An arginine near the N terminus of the target, an HPr family phosphocarrier protein from Pseudomonadota, was the most distinctive residue of a site formed largely by β-strands. Both chains of the starting binder, an antibody Fv, contacted it.

Target sequence: MNRCIRMVTIENKRGLHARASMAFVTLATAQPVELTVEKDGNTASGTSILDLMMLGAAKGDTISISAEGDGADGAVQALVALVEARFNEE

Starting design: VH: EVHLVESGGGLVQPGRSLRLSCAASGFTISKSFTHWVRQAPGKGLEWVSDIGYTDRLTGYADSVKGRFTVSRDNAKNSLYLQMNSLRGEDTAIYYCAKGIDSGSPGSVMAMAVWGQGTTVTVSS VL: DIQMTQSPILLSASVGDRVTITCRASQSIGNELNWYQQRTNGSPRLLIYAASTLQSGVPSRFSGSGSGTDFTLTINSLQPDDEADYYCQQSYSSNFATFGAGTRLEIK

Modelled complex:
Amino acid sequence: MNRCIRMVTIENKRGLHARASMAFVTLATAQPVELTVEKDGNTASGTSILDLMMLGAAKGDTISISAEGDGADGAVQALVALVEARFNEE
Amino acid sequence: EVHLVESGGGLVQPGRSLRLSCAASGFTISKSFTHWVRQAPGKGLEWVSDIGYTDRLTGYADSVKGRFTVSRDNAKNSLYLQMNSLRGEDTAIYYCAKGIDSGSPGSVMAMAVWGQGTTVTVSS
Amino acid sequence: DIQMTQSPILLSASVGDRVTITCRASQSIGNELNWYQQRTNGSPRLLIYAASTLQSGVPSRFSGSGSGTDFTLTINSLQPDDEADYYCQQSYSSNFATFGAGTRLEIK
Repeated sequence: MNRCIRMVTIENKRGLHARASMAFVTLATAQPVELTVEKDGNTASGTSILDLMMLGAAKGDTISISAEGDGADGAVQALVALVEARFNEE
Repeated sequence: EVHLVESGGGLVQPGRSLRLSCAASGFTISKSFTHWVRQAPGKGLEWVSDIGYTDRLTGYADSVKGRFTVSRDNAKNSLYLQMNSLRGEDTAIYYCAKGIDSGSPGSVMAMAVWGQGTTVTVSS
Repeated sequence: DIQMTQSPILLSASVGDRVTITCRASQSIGNELNWYQQRTNGSPRLLIYAASTLQSGVPSRFSGSGSGTDFTLTINSLQPDDEADYYCQQSYSSNFATFGAGTRLEIK
């Protein structure tokens, strides 16, 4: 019952590179639930910079962000907002 | 070509159990959402359960929660539905379906490819 | 809990007609509305997803429109093979899918 999954398109120029992945992990670590990121069926832990970078998500790629448990909806929405804000970079 | 084949349907008495299978080909089942949808005789479509990219990413309709369990075997590229404590109202054709890929517009809850279905009849 | 209300329940039309089927959601679902066709003794087939995106292999005489709570499936120049049941389905919820009760389209 308490799951959330959202699709979001990468819009920053460098995609899910080291700085963007660090921003993602910093926010994901503050959430009450564990996040999973997926691209092309391959999954990464939302708290692993290396896993996130290995997804190879570039500008224009769509990823999914998901979580289960209490606070899943708020956690996923926060990370979607970060992606939609282009990780606060160009 | 993406293809799904359901099996395991049959006639069972109320209170008994049944396990449905769905064999997938043309895609890797662990890289998609896959769904169970049923249709009672003369009725519309009812979503039952699904499983996503991880084994914890499961969903169940209220009508089956606690009685049905969805699972998959990645080595066999197959989806399963364990149905316990069956009731007359569980009588239906059961379809498995593959969700839209995550790179497409919309949601993985949109069901792009469907199997032929397997019939479950729960009767005394 | 998101309920989907389809109308009409039954529609009778002739080859060449333009027909519309409507679907109303009990709350806003953005554009997360999908349409399926099911012919007699057949499996459901996705026609349209994300309210208006045509699924690959579906003829262009099918179109979808709407957002929020009110959605429409339109079939232009009805063909004999279009005789079927049609279902709308919300995909807005991450926890469940909900189908409308269906519309039966009969060809005279």

All structures and binding effects described here were computed, and none was measured in a laboratory. Residues are numbered sequentially along each chain, not by an antibody convention. Each mutant was built on and compared with the baseline, the best design up to that point.

## Mutant 1: D50E+S94W

Heavy-chain D50E lengthened an aspartate that formed a salt bridge with target Arg3. Light-chain S94W replaced a serine that lay against target Cys4 and made backbone-mediated hydrogen bonds with Arg3 and Ile5. Against the target, the mutant was predicted to perform far worse than the baseline. It could not be placed reliably, and neither substitution could be singled out, although tryptophan may have crowded the target strand.

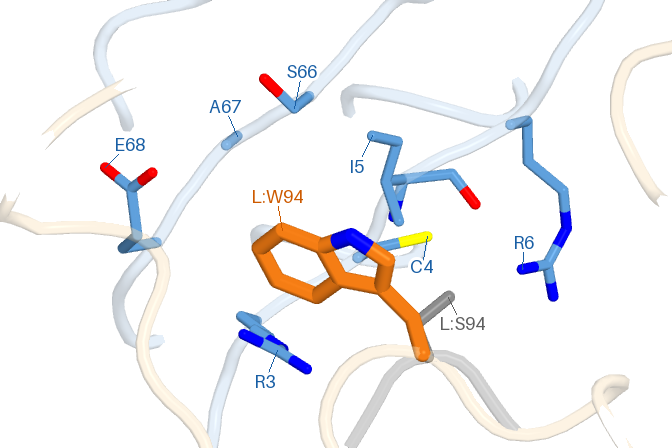
Light-chain S94W overlaid on the baseline pose near target Arg3, Cys4 and Ile5, with the old side chain gray, the new one orange and target residues blue. Only one of the repeated predictions is pictured each time, with dashes for its possible hydrogen bonds; the discussion ignores those that don't recur across predictions.

## Mutant 2: D50V+G106S

Heavy-chain D50V+G106S removed the carboxylate paired with target Arg3 and added a side chain to a glycine that grazed target Met7. Applied to this binder, the pair was predicted to be highly detrimental to binding. No dependable complex emerged. Loss of the salt bridge was a plausible cause, since valine offers arginine neither charge nor a side-chain hydrogen bond.

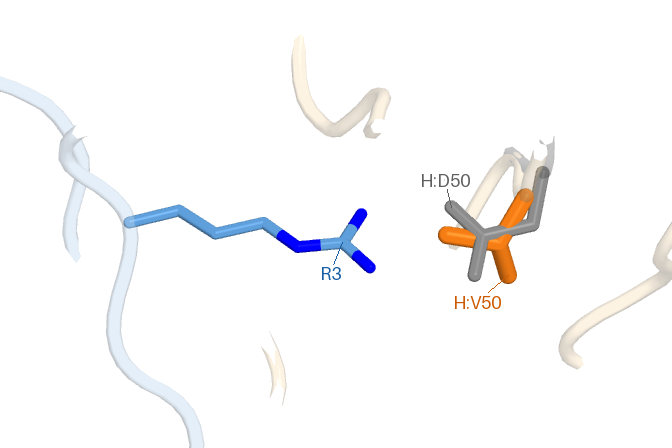
Heavy-chain D50V overlaid on the baseline pose beside target Arg3.

## Mutant 3: K31R+M109L

Heavy-chain K31R+M109L changed a lysine that rested on target Gly41 and hydrogen-bonded to Asn42, and a methionine in marginal contact with target Arg3. Per the model, the pair probably left affinity about the same, and it was not retained. Arg31 reproduced the lysine's contacts and Leu109 met target Ile5. Elsewhere the heavy chain gained contacts with target Asp40 and Thr43, while light-chain Asn95 lost its packing against Arg3. These shifts may have offset one another.

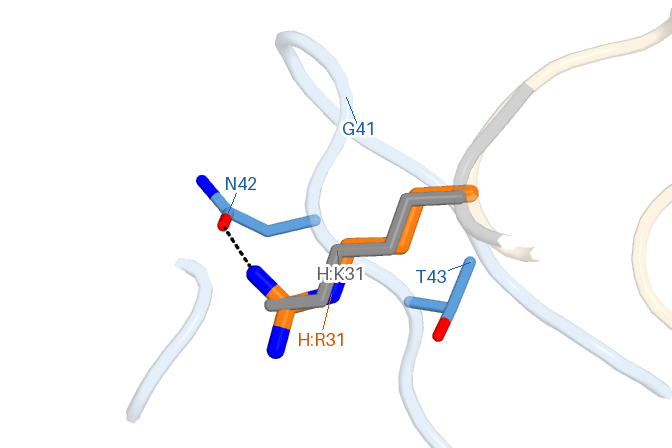
Heavy-chain K31R near target Gly41, Asn42 and Thr43, with the baseline overlaid on the new pose.

## Mutant 4: D50Y+G106D

Heavy-chain D50Y+G106D put an aromatic ring in place of the acidic partner of target Arg3, and an acid in place of the glycine bordering target Met7. The mutant performed far worse than the baseline in the prediction. Its binding mode was unresolved. Tyrosine could not preserve the salt bridge, and a charge beside the nonpolar methionine may have added a penalty.

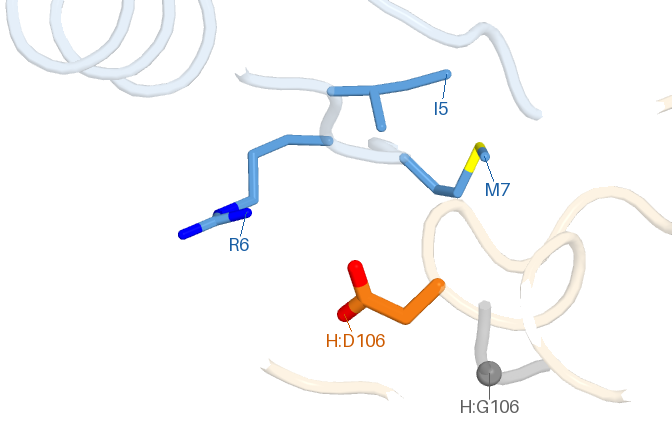
Heavy-chain G106D overlaid on the baseline pose near target Ile5, Arg6 and Met7.

## Mutant 5: K31F+G59D

Heavy-chain K31F+G59D replaced the lysine contacting target Gly41 and Asn42, and a glycine that brushed target Arg3. The combination was predicted to be very harmful to binding, and gave no trustworthy pose. Phenylalanine lacks the lysine's hydrogen-bonding group, and aspartate may not have fitted the glycine's space despite the nearby positive charge.

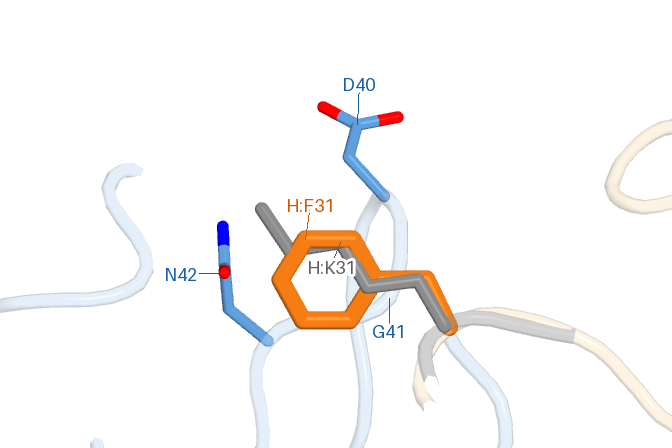
Heavy-chain K31F overlaid on the baseline pose near target Asp40, Gly41 and Asn42.

## Mutant 6: K31R+S94K

Heavy-chain K31R, at the contact with target Gly41 and Asn42, was combined with light-chain S94K, at the serine lying along target Arg3, Cys4 and Ile5. Per the model, the pair probably lowered affinity. The new contacts were uncertain. Because K31R had appeared in a neutral mutant, the long lysine at light-chain position 94 was the likelier cause.

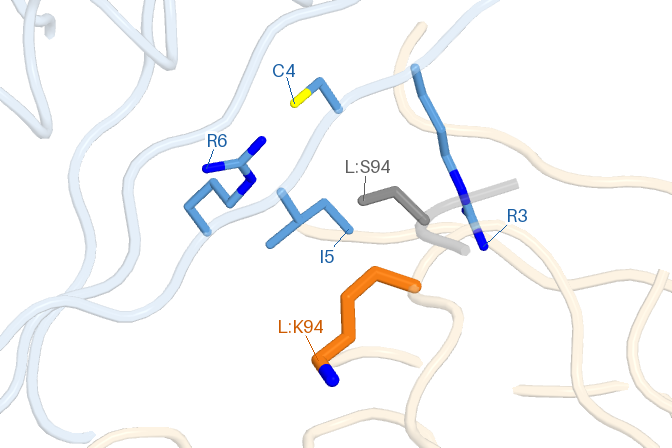
Light-chain S94K with target Arg3, Cys4, Ile5 and Arg6.

## Mutant 7: S94E

Light-chain S94E alone exchanged the serine hydrogen-bonded to target Arg3 and Ile5 for glutamate. Against the target, the modelled mutant fared far worse than the baseline. Although no reliable pose was obtained, the loss could be assigned to this position. Since aromatic, basic and acidic replacements had all accompanied losses, size or hydrogen bonding seemed more important than charge.

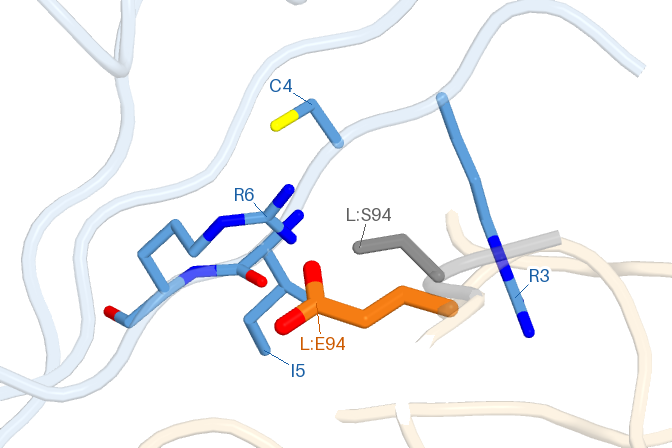
Light-chain S94E overlaid on the baseline pose along target Arg3 to Arg6.

## Mutant 8: R56H+N95W

Heavy-chain R56H replaced an arginine that formed salt bridges with target Glu34 and Glu68. Light-chain N95W replaced an asparagine that lay against target Arg3 and hydrogen-bonded to its backbone. Together they were predicted to be strongly detrimental to binding. The interface could not be defined, but either could have contributed: histidine is shorter than arginine and mostly uncharged, and tryptophan is much bulkier than asparagine.

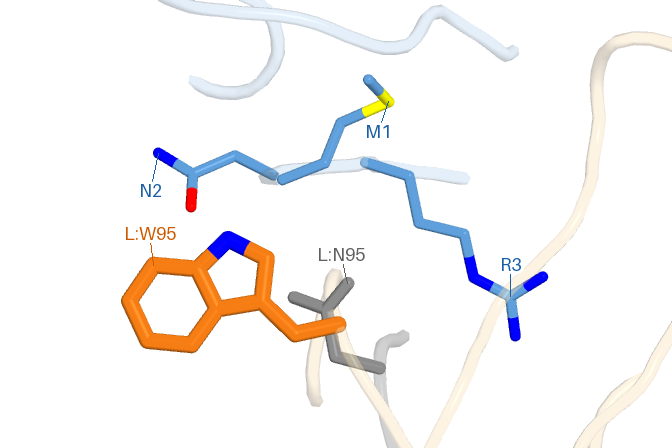
Light-chain N95W with target Met1, Asn2 and Arg3.

## Mutant 9: D50V+G103N

Heavy-chain D50V+G103N altered the aspartate paired with target Arg3 and a glycine that just reached target Thr62. Per the model, affinity probably fell sharply, and the binder had no well-defined placement. Every mutant lacking heavy-chain Asp50 had fared badly, even with glutamate there. This suggested that both charge and length mattered, although the position was never changed alone.

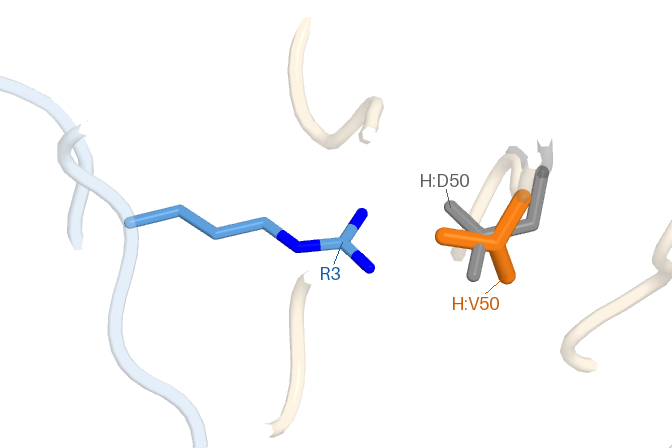
Heavy-chain D50V superimposed on the baseline pose next to target Arg3.

## Mutant 10: Y53W

Heavy-chain Y53W enlarged an aromatic residue that sat against target Ile5 and Glu38. The mutant was predicted to perform better than the baseline, and Y53W was carried forward. Trp53 kept both contacts and extended to target Thr43 and Ser64, while heavy-chain Leu57 and light-chain Ser94 gained packing against target Ile5. The broader indole ring probably covered the face of the sheet more completely than tyrosine had.

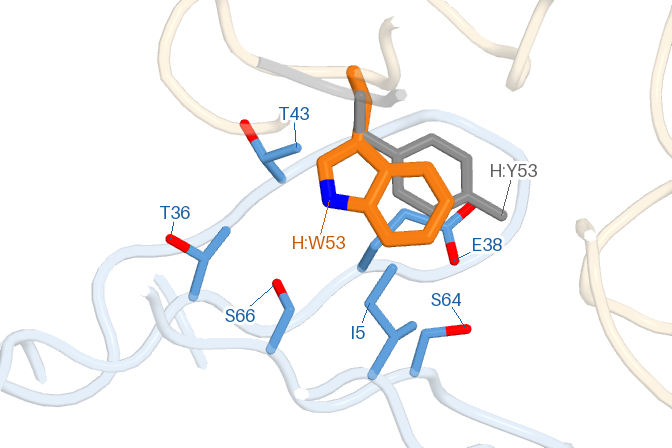
Heavy-chain Y53W with target Ile5, Glu38, Thr43 and Ser64.

## Mutant 11: D101R+M109F

Heavy-chain D101R+M109F changed two CDR-H3 residues, an aspartate with no persistent target contact and the methionine that skimmed target Arg3. Applied to this binder, the pair was predicted to be beneficial for binding, and both substitutions entered the baseline.

Arg101 formed a salt bridge with target Glu38 and lay against Met7, while Phe109 contacted target Ile5. Heavy-chain Pro105 gained a backbone-to-backbone hydrogen bond with target Met7, although some contacts were lost, including the hydrogen bond from heavy-chain Lys31 to target Asn42. Arginine plausibly suited this patch by offering a charged tip to the glutamate and an aliphatic stem to the methionine, while phenylalanine added nonpolar cover. Their contributions were not separated.

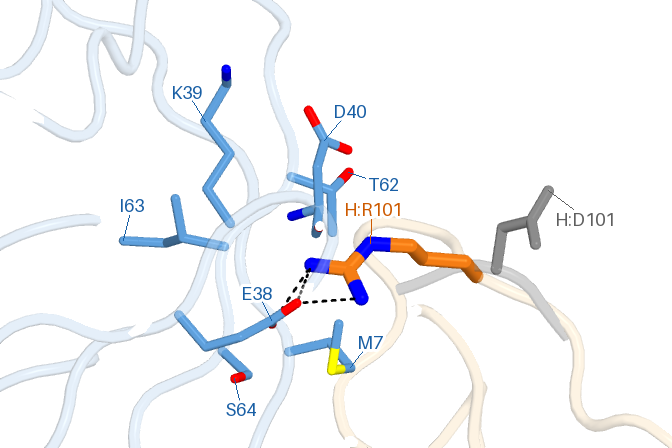
Heavy-chain D101R near target Met7 and Glu38, with the previous baseline overlaid on the new pose.

## Mutant 12: S94F

Light-chain S94F replaced the serine that now nestled against target Arg3 and Cys4 and hydrogen-bonded with Arg3 and Ile5. Per the model, it probably lowered affinity greatly. Phe94 kept the backbone hydrogen bond with Arg3 and touched Ile5, but lost the bond to the Ile5 backbone and the packing against Arg3 and Cys4. Heavy-chain Trp53 also lost contact with target Ile5. A larger side chain apparently could not reproduce serine's close fit, consistent with the other replacements here.

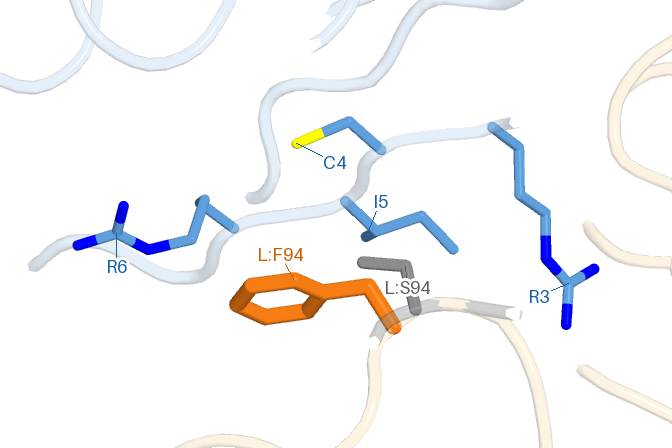
Light-chain S94F with target Arg3, Cys4, Ile5 and Arg6.

## Mutant 13: R101T+S102K

Heavy-chain R101T+S102K removed the arginine engaging target Met7 and Glu38 and placed a positive charge at the next position, where serine lightly touched target Met7 and Thr62. The mutant's computed performance was far below the baseline. Thr101 made no lasting contact, and Lys102 rested against target Asp40 without a salt bridge. The result supported a role for Arg101 and suggested that a nearby positive charge could not stand in for it.

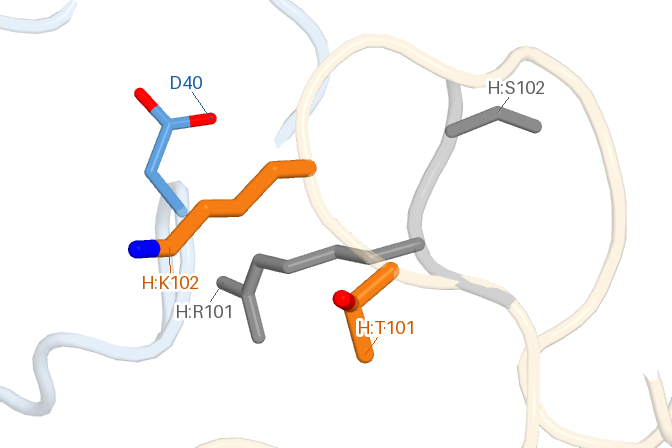
Heavy-chain R101T+S102K near target Asp40, with the baseline overlaid on the new pose.

## Mutant 14: F33E+P105D

Heavy-chain F33E+P105D introduced acids at a phenylalanine contacting target Arg3 and Ile5 and at the proline whose backbone bonded to that of target Met7. The pair was predicted to be severely detrimental to binding, and no credible complex was obtained. A carboxylate is poorly suited to covering isoleucine, and removing proline may have loosened the loop.

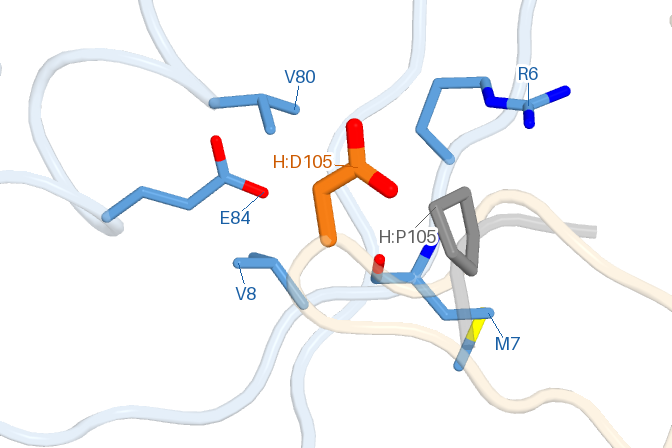
Heavy-chain P105D overlaid on the baseline pose near target Arg6, Met7, Val8 and Glu84.

## Mutant 15: S107R+S94R

Heavy-chain S107R changed a serine at the fringe of target Met7, and light-chain S94R changed the serine fitted against target Arg3, Cys4 and Ile5. Per the model, the pair probably caused a large drop in affinity. The resulting geometry was uncertain. The apparent intolerance of larger residues at light-chain position 94 could account for the drop, leaving the effect of S107R unknown.

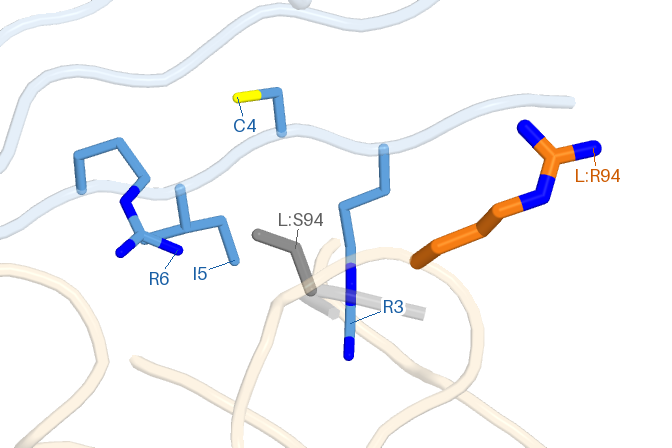
Light-chain S94R overlaid on the baseline pose along target Arg3 to Arg6.

## Mutant 16: S102T+G106S

Heavy-chain S102T+G106S modestly enlarged a serine that grazed target Met7 and Thr62 and a glycine that now grazed target Arg6. Against the target, the mutant was predicted to perform better than the baseline, and both substitutions were kept. The new residues made the same faint contacts as the old, so contacts did not explain the gain. The tolerance of G106S here also pointed to D50V as the likelier liability in mutant 2.

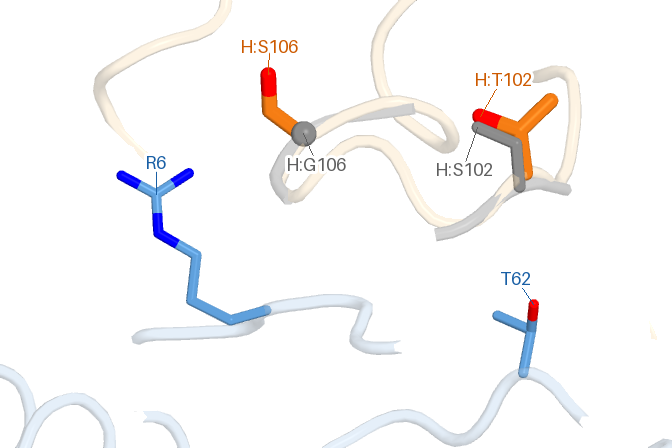
Heavy-chain S102T+G106S with target Arg6 and Thr62.

## Final design

Mutant 16 was the best design overall and was predicted to bind far better than the starting Fv. It carried heavy-chain Y53W+D101R+S102T+G106S+M109F and an unchanged light chain.

Final sequence: VH: EVHLVESGGGLVQPGRSLRLSCAASGFTISKSFTHWVRQAPGKGLEWVSDIGWTDRLTGYADSVKGRFTVSRDNAKNSLYLQMNSLRGEDTAIYYCAKGIRTGSPSSVFAMAVWGQGTTVTVSS VL: DIQMTQSPILLSASVGDRVTITCRASQSIGNELNWYQQRTNGSPRLLIYAASTLQSGVPSRFSGSGSGTDFTLTINSLQPDDEADYYCQQSYSSNFATFGAGTRLEIK

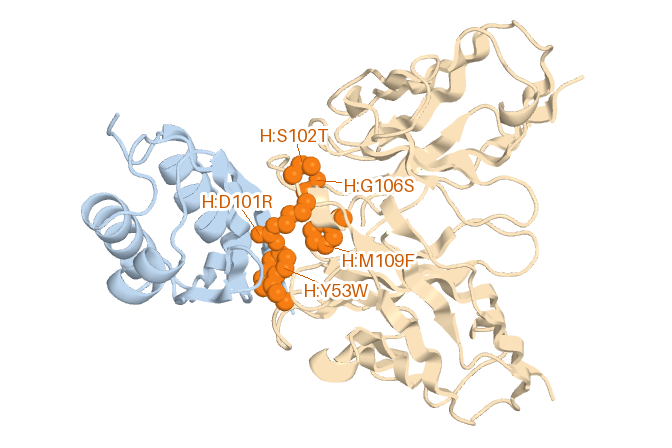
The final complex, with the target pale blue, the binder pale orange and side chains that differ from the start as orange spheres.

## What the predictions favored

Around target Arg3, the predictions favored short polar side chains: heavy-chain Asp50 for the salt bridge, and light-chain Ser94 and Asn95 for hydrogen bonds to the target backbone. Around target Ile5 they favored aromatic and aliphatic cover, supplied by heavy-chain Phe33, Trp53, Leu57 and Phe109. Target Met7 was held by packing from heavy-chain Arg101 and Val108 and a backbone hydrogen bond with Pro105. Complementary charges completed the final interface, with heavy-chain Arg101 and Arg56 meeting target Glu38 and Glu68, respectively, and light-chain Glu32 meeting target Arg6.

The clearest change to avoid was a larger residue at light-chain position 94, followed by replacement of heavy-chain Asp50. On the weaker evidence of individual paired substitutions, the predictions also disfavored moving the heavy-chain charge from position 101 to 102, placing acids at heavy-chain positions 33 and 105, heavy-chain K31F+G59D, and replacing heavy-chain Arg56 together with light-chain Asn95. Added bulk was favored instead at heavy-chain position 53 and at selected CDR-H3 positions, with the polar contacts around target Arg3 left intact.